Student: The target is an HTH araC/xylS-type domain-containing protein: MPKARPPELHDDADARSLARRYPRGLRIDPHSHTWAQVLYAVSGVMWVEVGREALVVPPQRAVWLPAGTVHSIHMMSEVEMRNIYLHERNVGHLSRRSDVFEINGLLRELITSIAEYERTHVRDETYLEAAYRLAMLELEHAPRSSLRIALPDASDRRLDALCRAVIDNPSIAISFEQHAASVGASVRTLARLFTRELGVGFAEWRRQVQLAVAVSGLAEGRSVSSIARSLGFQPSSFSDMFRRELGAPPTGFDPSGTLSEAASEASPEQAQDKLSTDG

The starting design is a 72-residue minibinder: MTLEEQAELVAAKLKEMGLEFERYINENGNDAFVFTATQEQFVELYDWGDDNYLQVLIRRTKKGKVVYELII

The predicted pose of the binder on its target:
């Protein structure tokens, strides 16, 4: 069938939204598009690859993807994805490189409301315009803090195999020497490869992986102590490292749902009982 | 599933729903579908896309028709 000429589009086509649910393990293959994207999940954890980096994205974080950025997404869990797409003329002062930023309560509700709006509402262009503008202002002021894992470019099979083994088991119980032996290389050779290919040493690279695993586990409801133990840390040492690296304690990455939990904790009878017993 | 396969899946679904549509290639080189739908028909298509894991953008023409654009 011959394809029709493009239609005249409404100006709200400068900003677009999408809400989608994806099962664990689903991969969205590498792709790019001419509009910028805010990639967020209300629930679940995404592994987002951009260039030679992986970004692990729990519900407390979102990814900014400038127009033309090639990216892929792997669902580390069931994901309820919420996307905002923007024409480049509407991105204001946002970065020309991909970035990860913290989600506060206002921005979370704005992204969620915008992404769900098309399914649940007759369009109100005044409302949508205002919501998009406020969401963009919130993004411009959002703290920039990223959990990035450098990825090898497959130029050395031993480095690739070692990186995969660490991703599968990032515990400090397996030494760098043990990893090197398992891929048939000296520690000196691999240390040089890490610096040259990944821009960081093994310990720092493994720490990136440990933090990613921890963030994913916290988002799925695992306890801090369980995660620390699985990574070979004492819980206090893990919490200190986590806060130092990510700027927030592990408890700041618990599963979403804070409004319902806050209402439950506001019970007057429970609060009175706690006060009487603390004495 | 390829973009071409996704486009044929969308075309078949729109035909199944009895929706008359036009089809064009957007600025990204991807298929887009233009049609008039009630809110109930739009919600059916939206949920069907979710069930089939389609990455789509929703836009509108100046006359208020739905534009259903594939991303990947």
């Amino acid at each position: 069938m011959p394809k029709a000429r493009p239609p005249e589009l409404h100006d709200d086509a400068d900003a677009r939204s999408l809400a989608r649910r994806y099962p664990r393990g689903l991969r969205i293959d590498p792709h790019s598009h001419t509009w910028a994207q805010v990639l967020y999940a209300v629930s679940g954890v995404m592994w987002v690859e951009v260039g030679r980096e992986a970004l692990v994205v729990p519900p407390q974080r979102a990814v900014w993807l400038p127009a033309g950025t090639v990216h892929s997404i792997h669902m580390m869990s069931e994901v309820e994805m919420r996307n905002i797409y923007l024409h480049e003329r509407n991105v204001g002062h946002l970065s020309r490189r991909s970035d990860v930023f913290e989600i506060n309560g206002l921005l979370r509700e704005l992204i969620t409301s915008i992404a769900e709006y098309e399914r649940t509402h007759v369009r109100d262009e005044t409302y949508l315009e205002a919501a998009y503008r406020l969401a963009m202002l919130e993004l411009e002021h959002a703290p920039r803090s990223s959990l990035r894992i450098a990825l090898p470019d497959a130029s050395d099979r031993r480095l690739d195999a070692l990186c995969r083994a660490v991703i599968d088991n990032p515990s400090i119980a397996i030494s760098f020497e043990q990893h090197a032996a398992s891929v048939g290389a000296s520690v000196r050779t691999l240390a040089r490869l890490f610096t040259r290919e990944l821009g960081v040493g093994f310990a720092e690279w493994r720490r990136q992986v440990q933090l990613a695993v921890a963030v994913s586990g916290l988002a799925e409801g695992r306890s801090v102590s369980s995660i620390a133990r699985s990574l070979g840390f004492q819980p206090s040492s893990f919490s200190d490292m986590f806060r130092r690296e990510l700027g927030a304690p592990p408890t700041g990455f618990d599963p979403s749902g804070t409004l319902s939990e806050a209402a439950s904790e506001a019970s007057p009878e429970q609060a009175q009982d706690k006060l009487s017993t603390d004495g | 599933m390829t973009l071409e396969e996704q486009a044929e899946l969308v075309a078949a679904k729109l035909k199944e729903m009895g929706l008359e549509f036009e089809r064009y290639i957007n600025e990204n080189g991807n298929d887009a579908f233009v049609f008039t739908a009630t809110q109930e028909q739009f919600v059916e298509l939206y949920d069907w896309g979710d069930d089939n894991y389609l990455q789509v953008l929703i836009r509108r023409t100046k006359k208020g028709k739905v534009v259903y654009e594939l991303i990947i």

How does it sit?

Tutor: Every structure and binding outcome here is computed by a prediction model, not measured. The binder's first strand lies along the target's N-terminal loop. Its second helix meets target Glu118 and Arg119, and the following loop runs beside target Arg20 to Pro23. Its third strand reaches target Leu9, Arg16 and Tyr85, and its tail rests near target His31.

Student: What happens with glutamine in place of binder Arg23, asparagine in place of Asp47 and methionine in place of Leu57?

Tutor: They impair predicted binding. Glutamine removes a positive charge beside target Lys3, but asparagine reduces the salt bridge with target Arg119 to a hydrogen bond. Methionine keeps target Tyr85 while losing Arg16 and Trp35. Those losses may outweigh the relief, though no swap is isolated. The starting design remains the running best.

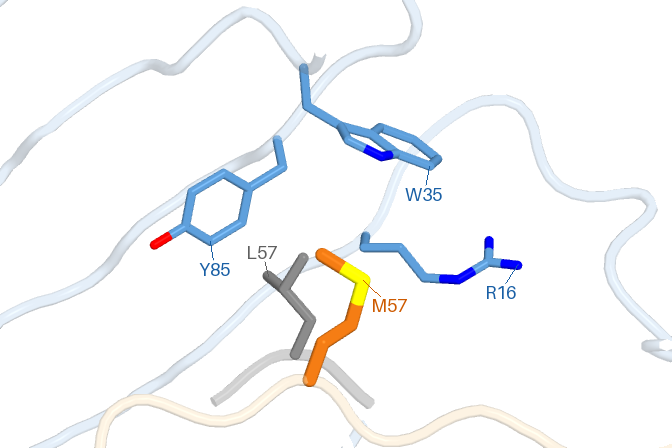
Methionine (orange) in place of binder Leu57 (gray), with target Arg16, Trp35 and Tyr85 (blue). These views use one predicted model apiece and draw its polar contacts as dashes; a bond that most other predictions lack is treated as absent in the text.

Student: Is a mutant with asparagine in place of Gln39, phenylalanine in place of Gln55 and aspartate in place of Val56 a stronger binder?

Tutor: No, it is predicted to be far weaker. Originally, Gln39 hydrogen-bonds to the backbone of target Arg119, Gln55 lies against target Tyr22 and Ile28, and Val56 grazes target Leu18 and Arg20. The mutant cannot be placed reliably, so its contacts offer no explanation.

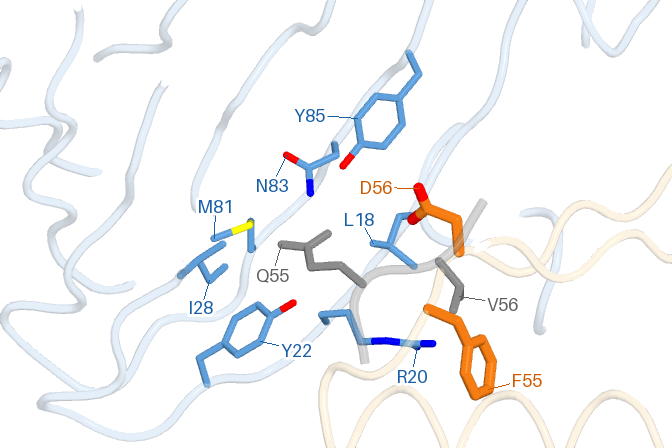
Aspartate in place of Val56 and phenylalanine in place of Gln55, overlaid on the earlier pose near target Leu18, Arg20, Tyr22 and Ile28.

Student: Estimate whether isoleucine in place of Val34 improves, impairs or maintains binding.

Tutor: It likely improves binding, by the prediction. On the binder's second strand, valine contacts target Pro7, whereas isoleucine meets Glu8 and Leu9. The extra carbon may fit this loop better. Binder Tyr24 also shifts onto target Arg5 and Leu9, and binder Val56 gains a backbone hydrogen bond to target Arg20. This becomes the running best.

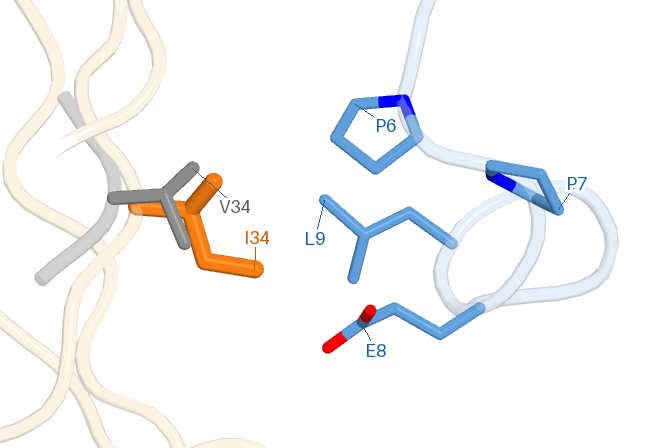
Isoleucine in place of Val34, with target Pro6 through Leu9.

Student: Does alanine in place of Gly49 strengthen or weaken binding?

Tutor: It is predicted to weaken it greatly, so glycine stays. This second-helix position only brushes target Arg20, and the mutant has no dependable docked arrangement. Alanine usually suits helices, so there may be no room for its methyl group, but the contacts don't establish that.

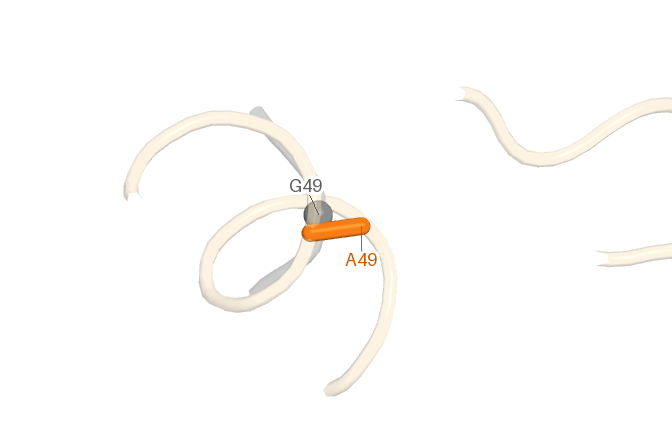
Alanine in place of Gly49, overlaid on the earlier pose.

Student: True or false: arginine in place of Lys65 would boost affinity.

Tutor: False; predicted affinity stays about level. On the fourth strand, lysine hardly reaches target Glu8, while arginine forms a salt bridge with it. Such a pairing can be worth little when water competes for both charges. Lysine stays.

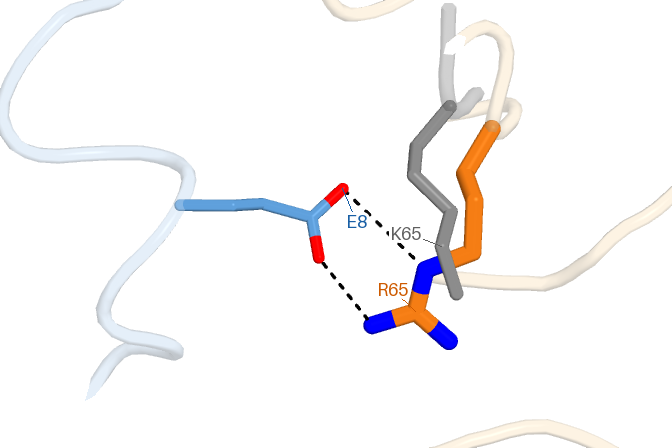
Arginine in place of Lys65, with target Glu8.

Student: Gain, loss or no change from arginine in place of Leu70?

Tutor: A large predicted gain, and a new running best. Leucine in the binder's tail has no consistent target contact, and arginine only grazes target His31, which hardly explains so much. Elsewhere, binder Leu54 gains a backbone hydrogen bond to target Tyr22 and binder Gln55 meets target Ile28, although binder Arg59 loses a salt bridge to target Asp14. The benefit may come from the interface resettling.

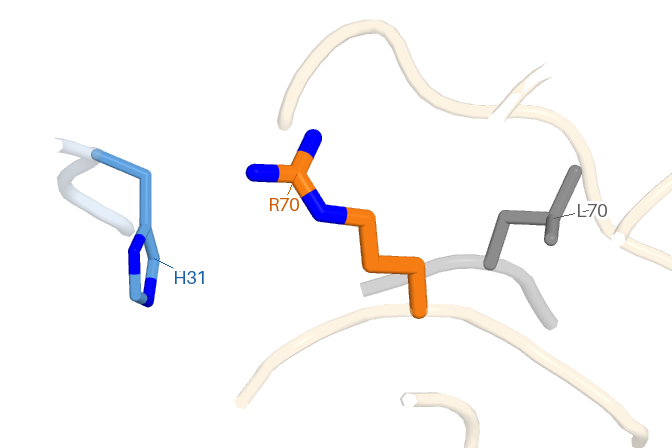
Arginine in place of Leu70, with target His31.

Student: Explain what glutamate in place of Gln39 does.

Tutor: It leaves predicted binding essentially unchanged. The second helix loses its hydrogen bond to the backbone of target Arg119, whose carbonyl could accept one from glutamine but not from charged glutamate. Binder Lys62 gains a salt bridge to target Asp14, perhaps compensating. The swap isn't kept.

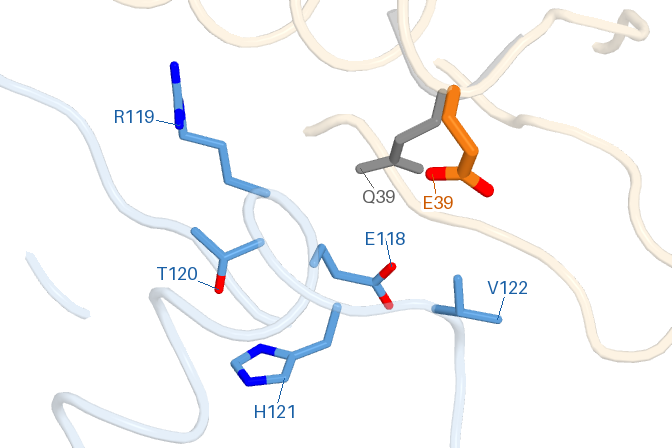
Glutamate in place of Gln39, with target Glu118 through Val122.

Student: Does isoleucine in place of Val43 make a stronger binder than the running best?

Tutor: No, the two are modelled as roughly equivalent. Either side chain just skims target Arg119 from the second helix, so the added bulk seems to find nothing more to hold. Valine stays.

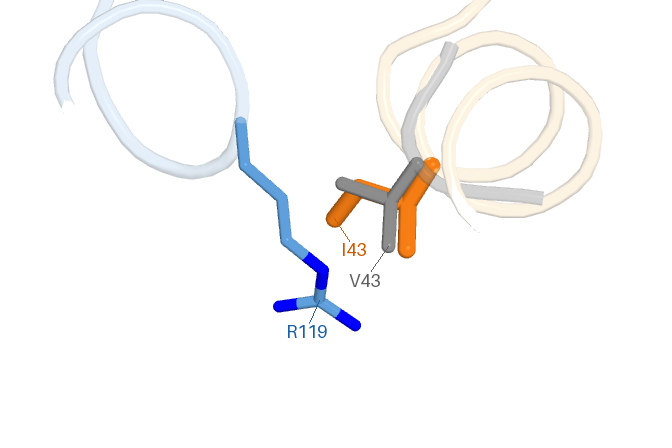
Isoleucine in place of Val43, with target Arg119.

Student: What is your estimate for histidine in place of Phe42, valine in place of Leu54 and phenylalanine in place of Tyr68?

Tutor: They are expected to impair binding severely. Histidine trades phenylalanine's packing against target Glu118 for a hydrogen bond to its backbone. Loop position 54 keeps its backbone bond to target Tyr22 but loses that to Arg20. Position 68, lacking its hydroxyl, also stops bonding to Arg20. Any of these could contribute, and none is kept.

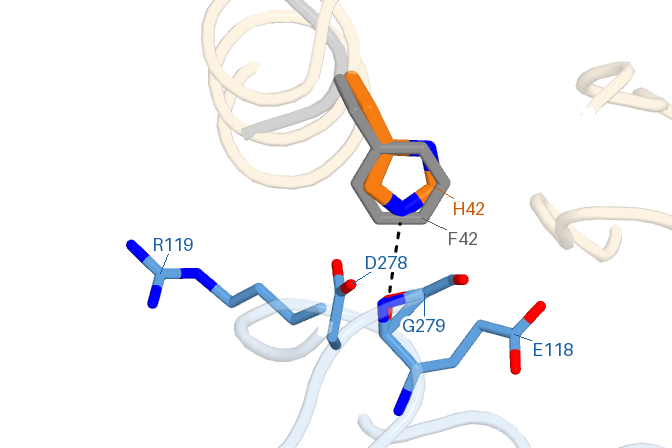
Histidine in place of Phe42, with target Glu118 and Arg119.

Student: Is methionine in place of Tyr68 predicted to strengthen or weaken binding?

Tutor: Neither; predicted binding stays about the same. This fourth-strand position again loses its hydrogen bond to target Arg20, while the backbone of binder Tyr46 gains one there. The hydroxyl thus looks dispensable, casting suspicion on the previous mutant's other swaps. The running best is unchanged.

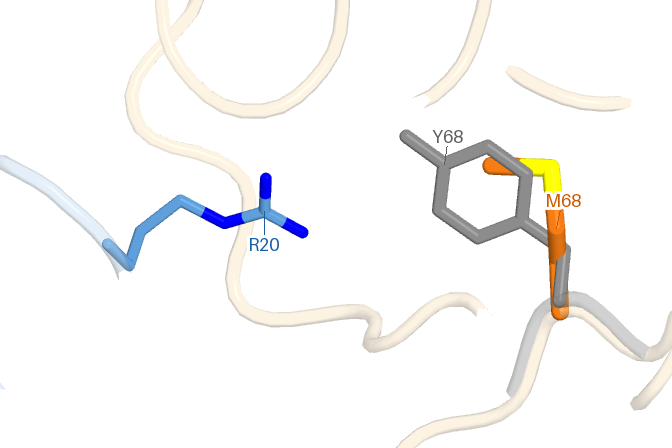
Methionine in place of Tyr68, with target Arg20.

Student: True or false: phenylalanine in place of Lys62 would raise affinity.

Tutor: False; computed affinity goes down, so lysine stays. This loop lysine lies against target Asp12 and Ala13, and phenylalanine retains only Asp12. Binder Ile71 also loses target His33 and Tyr85. A flexible, positive side chain plausibly suits the acidic loop around Asp12 better than an aromatic ring does.

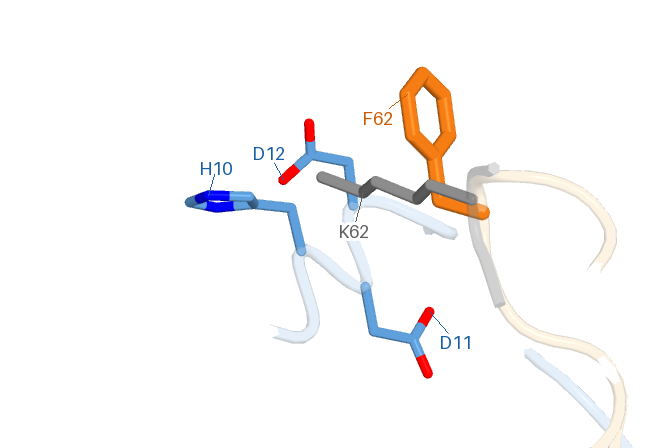
Phenylalanine in place of Lys62, with the old binder overlaid on the new pose beside target His10, Asp11 and Asp12.

Student: Gain, loss or no change from lysine in place of Ile25?

Tutor: No appreciable change is predicted. Both residues make only glancing contact with target Lys3 and Arg5 from the first strand, perhaps too little for the added charge to matter. Isoleucine stays.

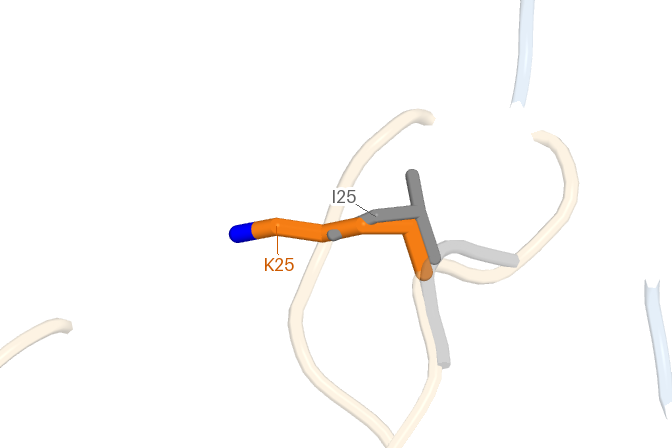
Lysine in place of Ile25 on the binder.

Student: Explain the effect of histidine in place of Tyr53, methionine in place of Val56 and phenylalanine in place of Tyr68.

Tutor: Together they enhance predicted binding and all join the running best. In the binder's loop, histidine keeps tyrosine's contact with target Tyr22 and Pro23, and replaces packing against Arg21 with a hydrogen bond to its backbone. Methionine preserves the backbone bond to target Arg20, while phenylalanine gives up the side-chain one. Binder Lys62 also gains a salt bridge to target Asp14. Histidine's new bond may help, but the credit can't be divided.

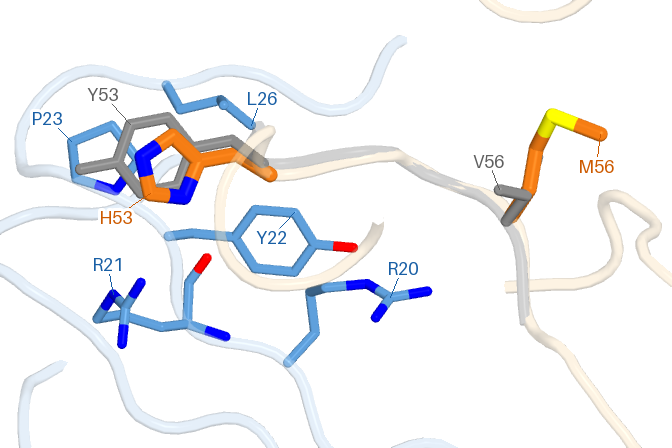
Histidine in place of Tyr53 and methionine in place of Val56, with target Arg20 through Pro23 and Leu26.

Student: Is the binder stronger with threonine in place of Phe42, tryptophan in place of Leu54 and glutamate in place of Lys63?

Tutor: No, it is modelled as far weaker, and none is kept. The small threonine loses hold of target Glu118. Tryptophan retains the backbone bonds to target Arg20 and Tyr22. Where lysine grazes target Glu8, glutamate brings a negative charge near Asp12. Lost packing and repulsion are plausible causes, as is the lost salt bridge between binder Asp50 and target Arg21.

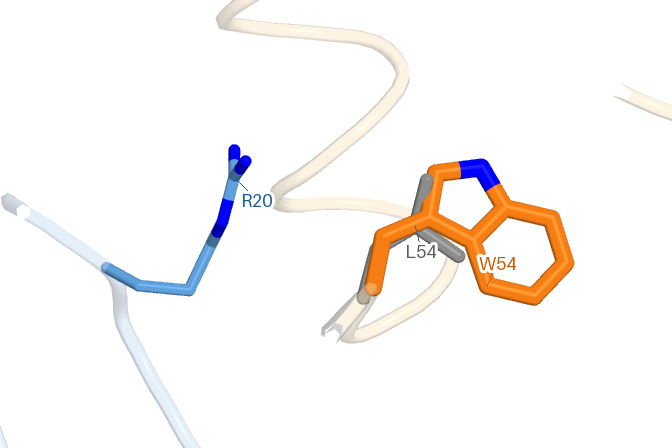
Tryptophan in place of Leu54, with target Arg20.

Student: Would glutamate in place of Asp51 improve, impair or maintain binding?

Tutor: It is expected to roughly maintain it. The second-helix aspartate forms a salt bridge with target Arg21, which the longer glutamate scarcely touches, so this bridge appears inessential. Aspartate stays.

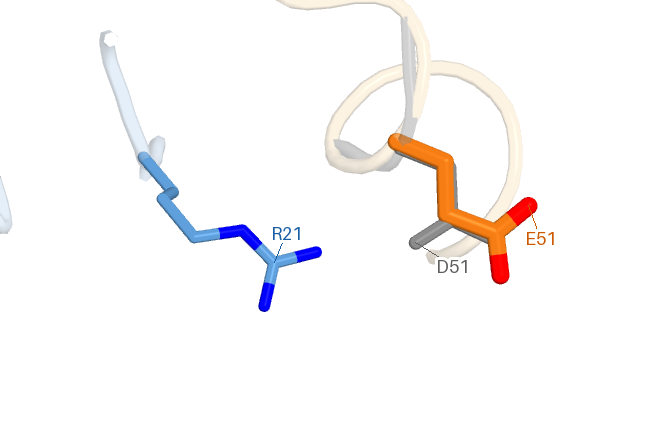
Glutamate in place of Asp51, with target Arg21.

Student: Which design is best overall?

Tutor: The one carrying Ile34, His53, Met56, Phe68 and Arg70. It is predicted to bind far better than the start, with a confidently modelled interface: MTLEEQAELVAAKLKEMGLEFERYINENGNDAFIFTATQEQFVELYDWGDDNHLQMLIRRTKKGKVVFERII

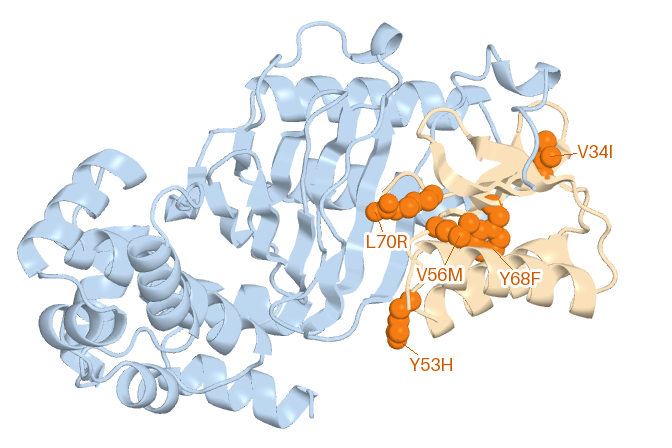
The final complex, with the target pale blue, the binder pale orange and side chains that differ from the start as orange spheres.

Student: What does this target want from a binder?

Tutor: The predictions favor a binder loop whose backbone, at 54 and 56, bonds to target Arg20 and Tyr22. Beside it, the favored helix offers aromatic Phe42 to target Glu118, and acidic Asp47 and Asp50 to target Arg119 and Arg21 respectively, though none of these is tested alone. Binder Arg60 pairs with target Glu118, and the tail's hydrophobic Ile71 and Ile72 engage the patch around target His33 and Tyr85.

The clearest preferences are hydrophobic isoleucine at binder position 34, against target Leu9, and arginine at 70, near target His31. Binder His53, Met56 and Phe68 are favored as a set. The predictions also favor keeping glycine at 49 rather than alanine, and lysine at 62 rather than phenylalanine. More tentatively, since these swaps come in groups, they argue against a smaller polar residue at 42, a neutral one at 47, or a negative charge at 56 or 63.